Client: My target is a two-component response regulator from Leeuwenhoekiella, possibly just one domain of it: MNLKPIKVMLVDDQKMANFITRKLIEVTGFSTEVVDYTVPQEALLDLSNTNPDLIFLDLNMPEVNGWQFLEVLTEKQNQTQVVIVTSSTSIHDKEKAQKYAQVIDFLEKPLTKNTILSLKSKLDLAG

My starting minibinder is: SNMTQDEQLDYVEKKLFEYGLLKTEERKEIIQEFIKSARANPKNKTHIKQLRVLLEIIEEVESQ

Predicted complex (target, then binder):
Amino acid sequence: MNLKPIKVMLVDDQKMANFITRKLIEVTGFSTEVVDYTVPQEALLDLSNTNPDLIFLDLNMPEVNGWQFLEVLTEKQNQTQVVIVTSSTSIHDKEKAQKYAQVIDFLEKPLTKNTILSLKSKLDLAG
Amino acid sequence: SNMTQDEQLDYVEKKLFEYGLLKTEERKEIIQEFIKSARANPKNKTHIKQLRVLLEIIEEVESQ
């Protein structure tokens, strides 16, 4: 089961955020299978087809925010690991994220190369 | 230019994704030009930080 490529889904209503995260993933070798969405409803509809191993999820999205996204994952009994990525962090948001077992990290934008490499090390050790 | 934040993002995305023949230096120039024009508006602060991270990646990985 070693060396299976990680399938990554990016969900952020800002195209630039998805673009930058995709480039970080590419240049660090974190994954070669990346799908991104600016409309969280489309990401949720595609879950069974994409079957991602990891979701990078923004909190502050119009219409369906990141918390509502997580609630839909729970309703679908989808256990995909989630990294929350957000423009600002508060103690309340960080504490709220801890209530979701599938959230493995809570990160502030902008992501960096070191952040992605750290996630890669975590996942390689776990896998 | 007096583009909105969304229009600025669309412009940069189009320039970066539609230029299949552009070389690394041309990509860097597009990003640098966007940063220069966007600095006047403090609402762009986070996007400018993100673009600077992208420039660092391009310089470290794609430069020869």

Consultant: Every structure and binding outcome we discuss comes from prediction, and nothing has been measured.

Client: The first mutation is L54W, in the binder's third helix. Does it make this a better binder?

Consultant: The starting design has no reliable placement on the target, so Leu54 has no known partners. The prediction is no, a worse one. The tryptophan variant also lacks a dependable pose, leaving no contacts to explain the drop.

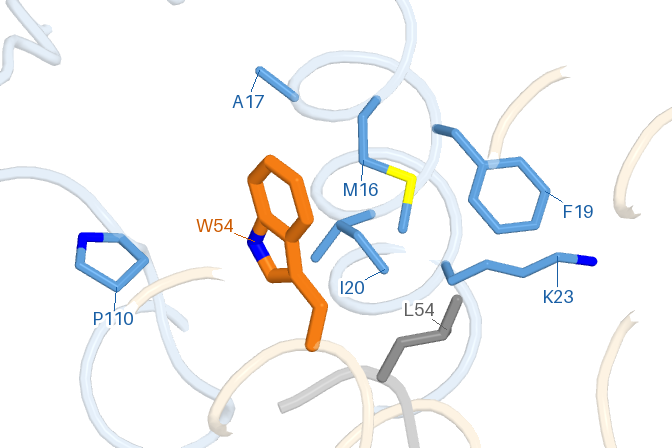
L54W, with the old side chain in gray, the new one in orange and target residues, including Met16, Phe19 and Ile20, in blue. These views use one predicted model apiece and draw its polar contacts as dashes; the text goes by what most predictions agree on, which may be fewer bonds.

Client: Does V53E together with L54M help or hurt?

Consultant: These third-helix neighbors likewise have no established contacts. The pair is predicted to hurt, and the binder's placement stays uncertain. Putting a charge in place of a hydrophobic valine could be costly, but its effect can't be separated from the methionine's.

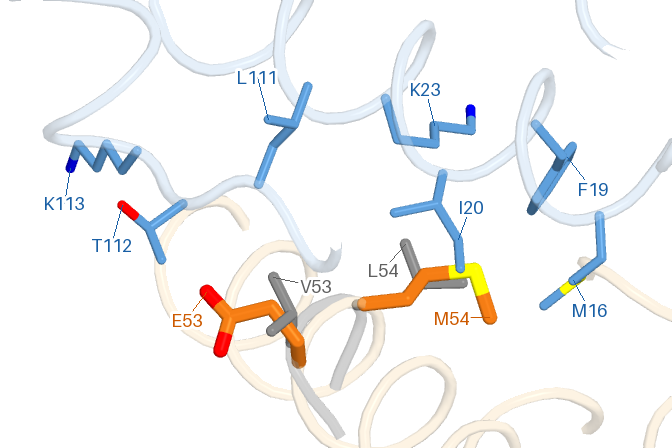
V53E and L54M with target residues including Ile20, Lys23 and Lys113.

Client: Relative to the starting design, is the Q50K variant a tighter or a looser binder?

Consultant: Gln50 sits earlier in the same helix, with no contacts we can trust. The variant is modelled as looser. Lysine adds a positive charge without settling the binder anywhere, so the structure offers no explanation.

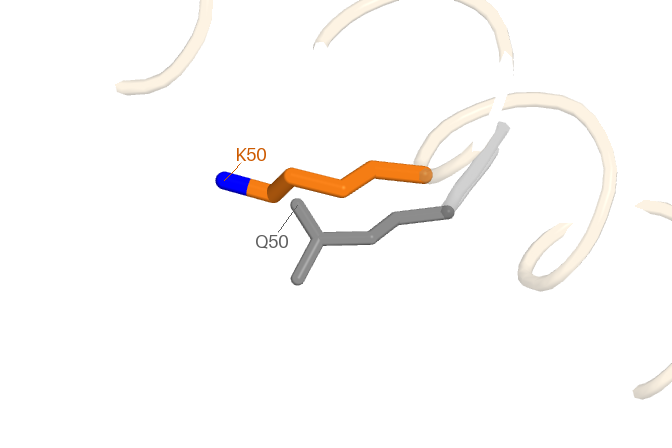
Q50K, with the old binder overlaid on the new pose and no target residue near enough to draw.

Client: Can I order Q50E, at that same glutamine, without worrying about losing binding?

Consultant: Yes, predicted binding improves greatly, and this becomes the best design so far. The binder now has a well-defined pose, with Glu50 resting against the target's Met16, Ile20 and Pro110. Those partners are nonpolar and presumably suit the side chain's carbon stem. They don't explain why glutamate beats the similarly shaped glutamine here.

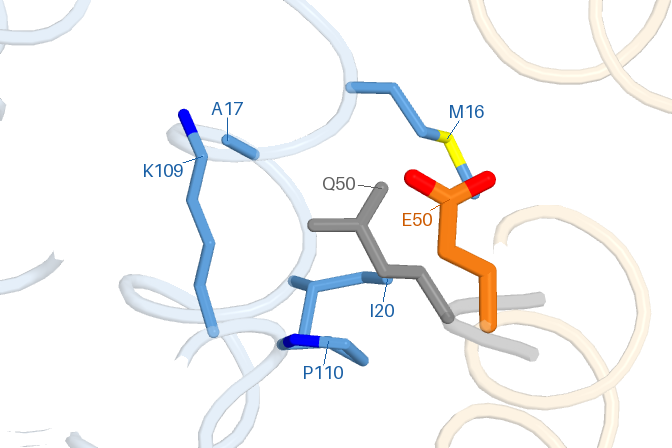
Q50E with target residues including Met16, Ile20 and Pro110.

Client: Keeping Q50E, do L21Q and E26R make a better binder?

Consultant: The binder's Leu21, in a loop, leans on the target's Lys23, while its Glu26, in the second helix, has no consistent partner. The prediction is no, a much worse one. Neither new residue holds on to the target, and the binder's Glu50, Val53 and Gln64 lose contacts with the target's Met16, Ile20 and Val27, respectively. Losing leucine's packing or adding positive charge could each have unsettled the pose.

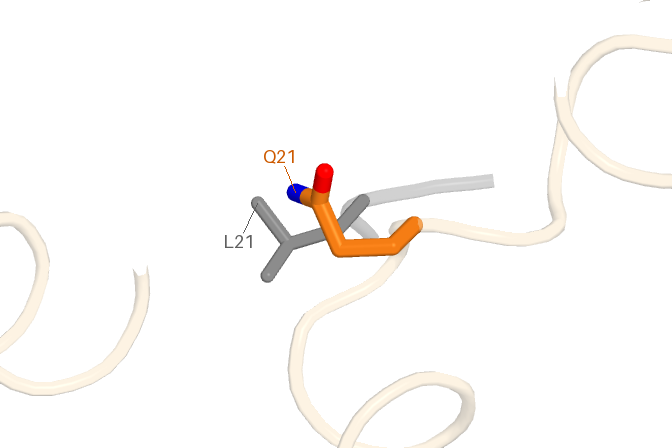
L21Q, with the old binder superimposed on the new pose and no target residue within drawing range.

Client: Does K49R help or hurt?

Consultant: The binder's Lys49, in the third helix, forms a salt bridge with the target's Glu108 and lies against its Pro110. The swap is predicted to hurt badly. Arginine still touches the proline, but the bridge disappears, as does the contact between the binder's Val53 and the target's Ile20. The charge is unchanged, so arginine's longer reach and broad, flat tip probably fit this spot poorly.

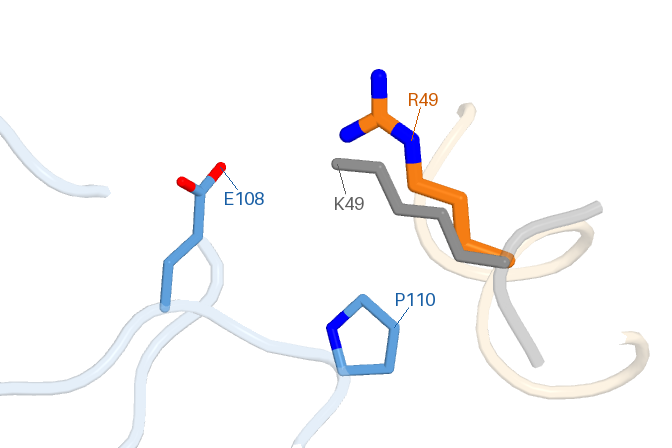
K49R with the target's Glu108 and Pro110.

Client: Against the best design so far, is the E60K variant tighter or looser?

Consultant: Late in the binder's third helix, Glu60 touches the target's Val27 and Lys113, forming a salt bridge with that lysine. The variant is computed to be far looser, and it no longer has a reliable pose. A likely reason is that reversing the charge turns attraction to Lys113 into repulsion.

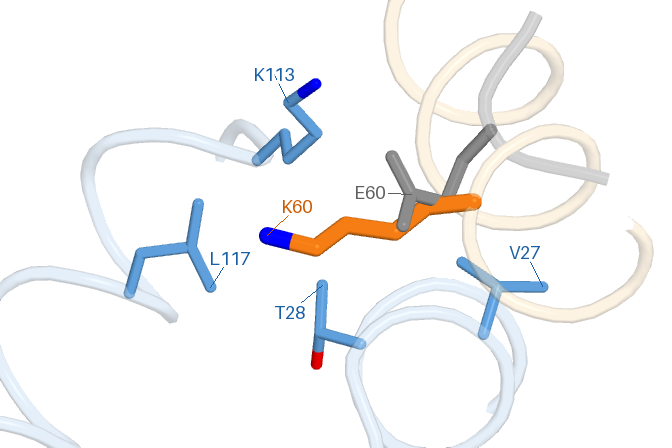
E60K, with the variant overlaid on the earlier design's pose, near the target's Val27, Thr28, Lys113 and Leu117.

Client: Can I safely order F34L with E60P?

Consultant: Phe34, in the binder's second helix, rests on the target's Met16, and Glu60 has the contacts just described. No, binding is expected to drop sharply, and the placement again becomes uncertain. Proline lacks the backbone hydrogen a helix needs, while leucine offers the methionine less surface than an aromatic ring. Either or both could be responsible.

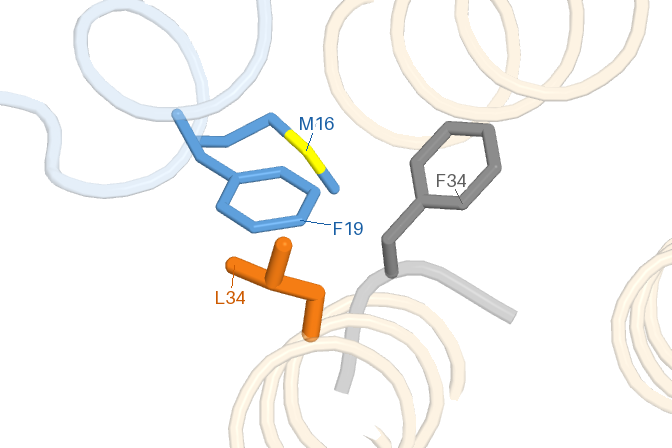
F34L with the target's Met16 and Phe19.

Client: Does E60K combined with I57L make a better binder?

Consultant: Ile57, a helical turn before the binder's Glu60, sits against the target's Lys23 and Leu24. No, the pair is predicted to be worse than the best design so far, though less severely than E60K alone. Leu57 keeps both partners and also reaches the target's Val27. Lys60 touches the target's Val27 and Lys113 without a salt bridge, and contacts shift around the binder's loop and second helix. Leucine's extra packing may partly offset the unfavorable charge.

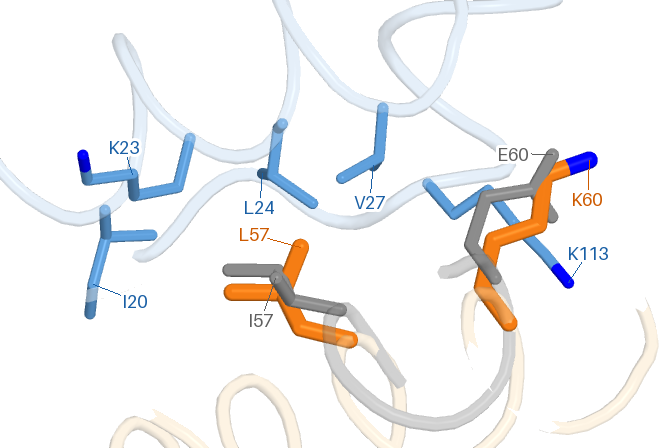
I57L and E60K with target residues including Lys23, Leu24, Val27 and Lys113.

Client: Do I31A and E50K together help or hurt?

Consultant: Ile31, in the binder's second helix, covers the target's Met16 and Phe19, while Glu50 meets the target's Met16, Ile20 and Pro110. The computed result is that they hurt a great deal. Ala31 makes no lasting contact, Lys50 keeps only Ile20, and the binder's Leu54 comes away from Phe19. Thinner coverage of this hydrophobic patch is a plausible cause. Lysine at position 50 also fared poorly before, but we can't divide the blame.

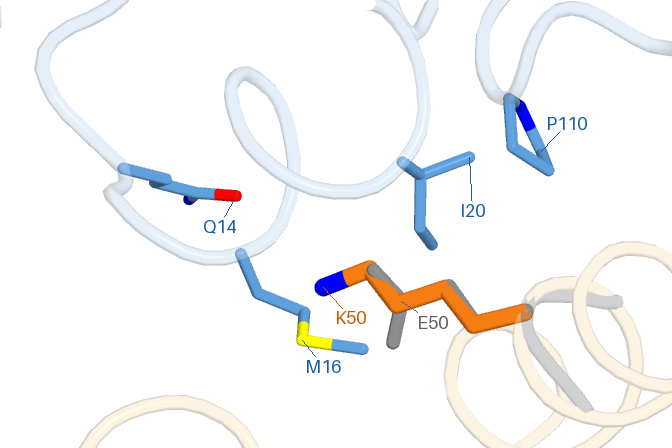
E50K with the target's Gln14, Met16, Ile20 and Pro110.

Client: Is the variant with R27E and I35V tighter or looser than the best design so far?

Consultant: Both lie in the binder's second helix. Arg27 touches the target's Phe19 and sits near its positively charged Arg22 and Lys23, while Ile35 has no regular partner. The model says tighter, so both mutations join Q50E in the best design so far.

Glu27 keeps the Phe19 contact and forms a salt bridge with the target's Lys23, and Val35 stays out of contact. The binder's Glu26 gains a bridge to the target's Lys15 and its Ile57 reaches the target's Val27, although its Leu21 and Leu54 give up some packing. Replacing repulsion with attraction is the likeliest explanation, but no variant isolates R27E.

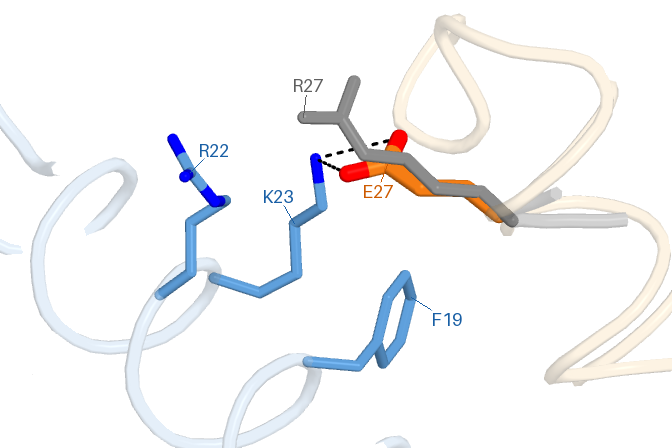
R27E with the target's Phe19, Arg22 and Lys23.

Client: From that design, can I order the reversion E50Q without losing binding?

Consultant: Glu50 still lies against the target's Met16, Ile20 and Pro110. Yes, predicted binding holds about steady. Glutamine keeps Ile20 and Pro110 but lets go of Met16. So the negative charge isn't required in this design, despite the earlier large gain, perhaps because the second helix now helps hold the pose. With nothing gained, Glu50 stays.

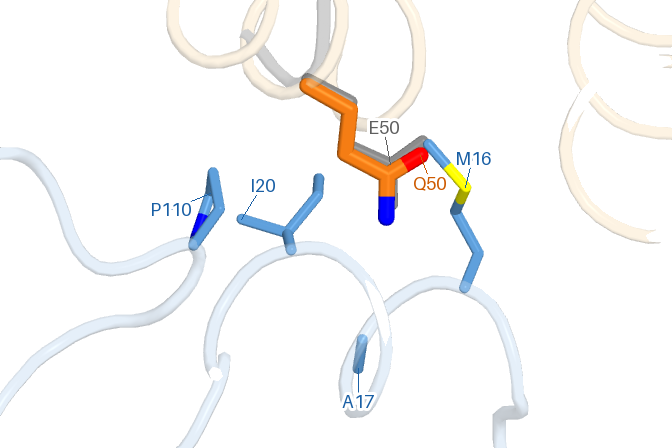
E50Q with the target's Met16, Ala17, Ile20 and Pro110.

Client: Do E26A and I30L make it a better binder?

Consultant: In the binder's second helix, Glu26 pairs with the target's Lys15, and Ile30 contacts the target's Lys15, Met16 and Phe19. No, the prediction is about the same, so neither is kept. Alanine loses the salt bridge, Leu30 retains isoleucine's partners, and the binder's Leu54 regains Phe19. Either that bridge contributes little or the added packing makes up for it.

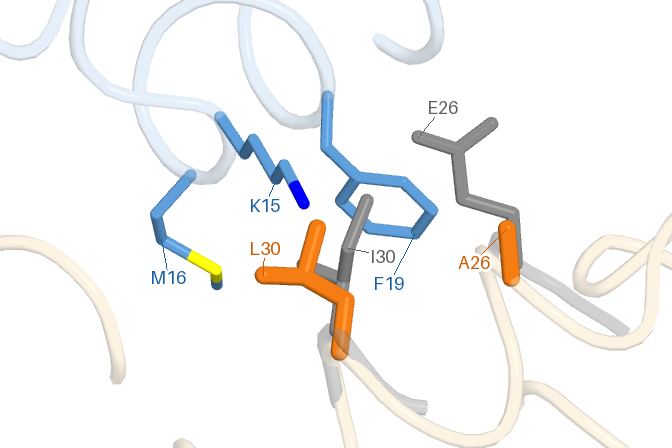
E26A and I30L with the target's Lys15, Met16 and Phe19.

Client: Does K23M help or hurt?

Consultant: The binder's own Lys23, in the loop before the second helix, only grazes the target's Lys23 and Glu26. The mutation is predicted to hurt. Methionine settles on the target's Phe19, as does the binder's Leu54, but the binder's Leu22 loses that ring. The binder's Leu21 also loses its backbone hydrogen bond to the target's Lys23, and Ile57 leaves the target's Val27. The new hydrophobic contact seems to rearrange the loop at the expense of existing interactions.

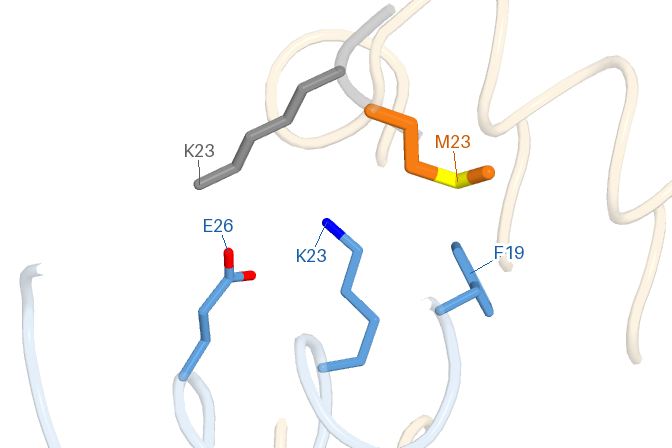
K23M with the target's Phe19, Lys23 and Glu26.

Client: Compared with the best design so far, is F34Y tighter or looser?

Consultant: The binder's Phe34 still rests on the target's Met16. The answer is neither, as modelled affinity roughly matches. Tyrosine keeps that contact, suggesting that the ring does the work and the added hydroxyl is simply tolerated. Phe34 stays.

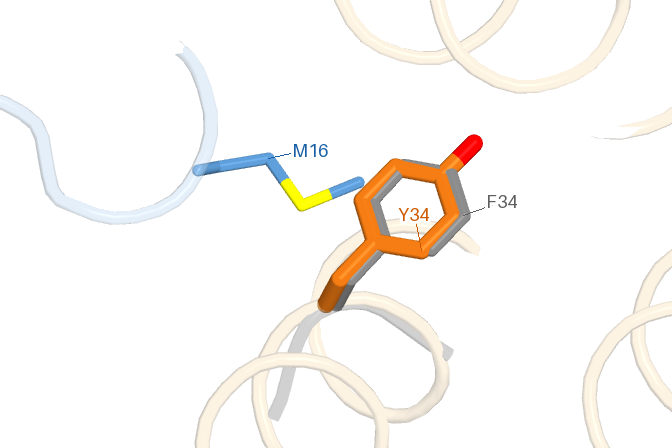
F34Y with the target's Met16.

Client: Can I order E60F without worrying about binding?

Consultant: It replaces the glutamate that touches the target's Val27 and bridges to its Lys113. Yes, binding is expected to stay about level, though that gives no reason to adopt it. Phe60 lies against the target's Val27, Thr28 and Lys113. The bridge is gone, and the binder's Glu26, Ile57 and Gln64 lose contacts with the target's Lys15, Lys23 and Val27, respectively. The ring's broader packing may compensate, which suggests that lysine's trouble here came from more than the missing bridge.

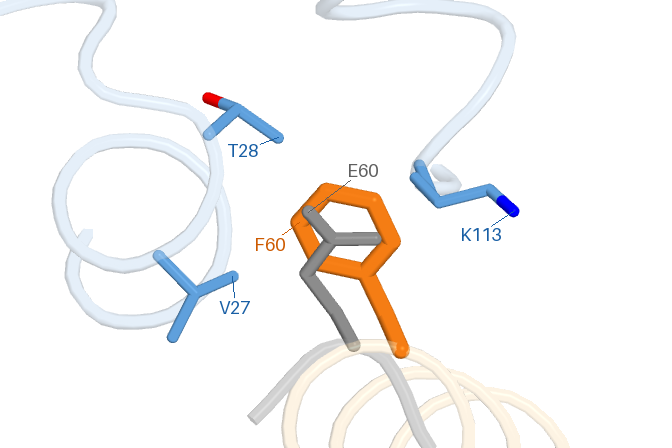
E60F with the target's Val27, Thr28 and Lys113.

Client: Does E50L make a better binder?

Consultant: Glu50's partners on the target remain Met16, Ile20 and Pro110. No, it is predicted to be much the same, and isn't kept. Leucine touches Ile20 and Pro110, and the binder's Leu54 gains Ile20, but its Lys49 loses the bridge to the target's Glu108. Extra hydrophobic packing may balance that loss.

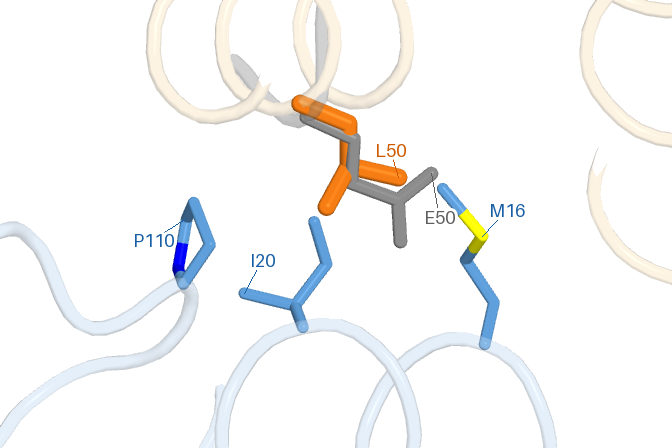
E50L with the target's Met16, Ile20 and Pro110.

Client: Which design comes out best overall?

Consultant: The one carrying R27E, I35V and Q50E, which has a confidently modelled interface and is predicted to bind far better than the start: SNMTQDEQLDYVEKKLFEYGLLKTEEEKEIIQEFVKSARANPKNKTHIKELRVLLEIIEEVESQ

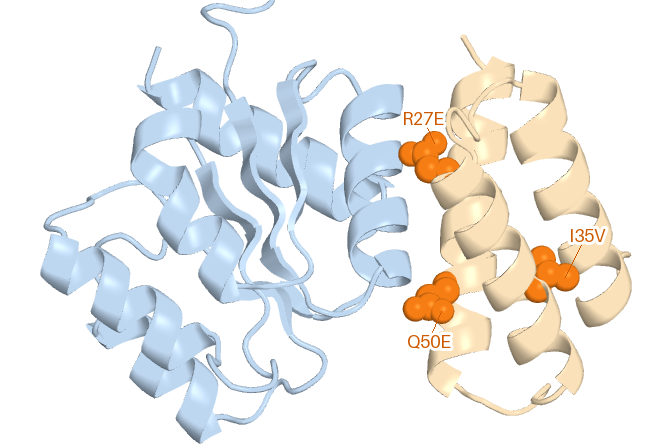
The final complex, with the target in pale blue, the binder in pale orange and the side chains that differ from the start as orange spheres.

Client: So what does this target want from a binder?

Consultant: The predictions favor hydrophobic coverage of the target's Met16, Phe19, Ile20, Leu24, Val27 and Pro110. The binder supplies it through Leu22 in the loop, Ile30, Ile31 and Phe34 in the second helix, and Val53, Leu54, Ile57 and Val61 in the third. Either phenylalanine or tyrosine suits position 34.

Around that patch, they favor complementary charges: the binder's Glu27 facing the target's Lys23, Lys49 facing Glu108 and Glu60 facing Lys113. Phenylalanine also serves at 60, and the bridge from the binder's Glu26 to the target's Lys15 appears dispensable. At position 50, glutamate first gave a defined pose, but glutamine and leucine do about as well in the final design.

They disfavor lysine at binder positions 50 and 60, arginine at 49, methionine at 23 and tryptophan at 54, though the last was tried only without a reliable pose. Shrinking Ile31, putting proline at 60 and making Leu21 polar each occurred only in much weaker paired variants, so treat them as suspect.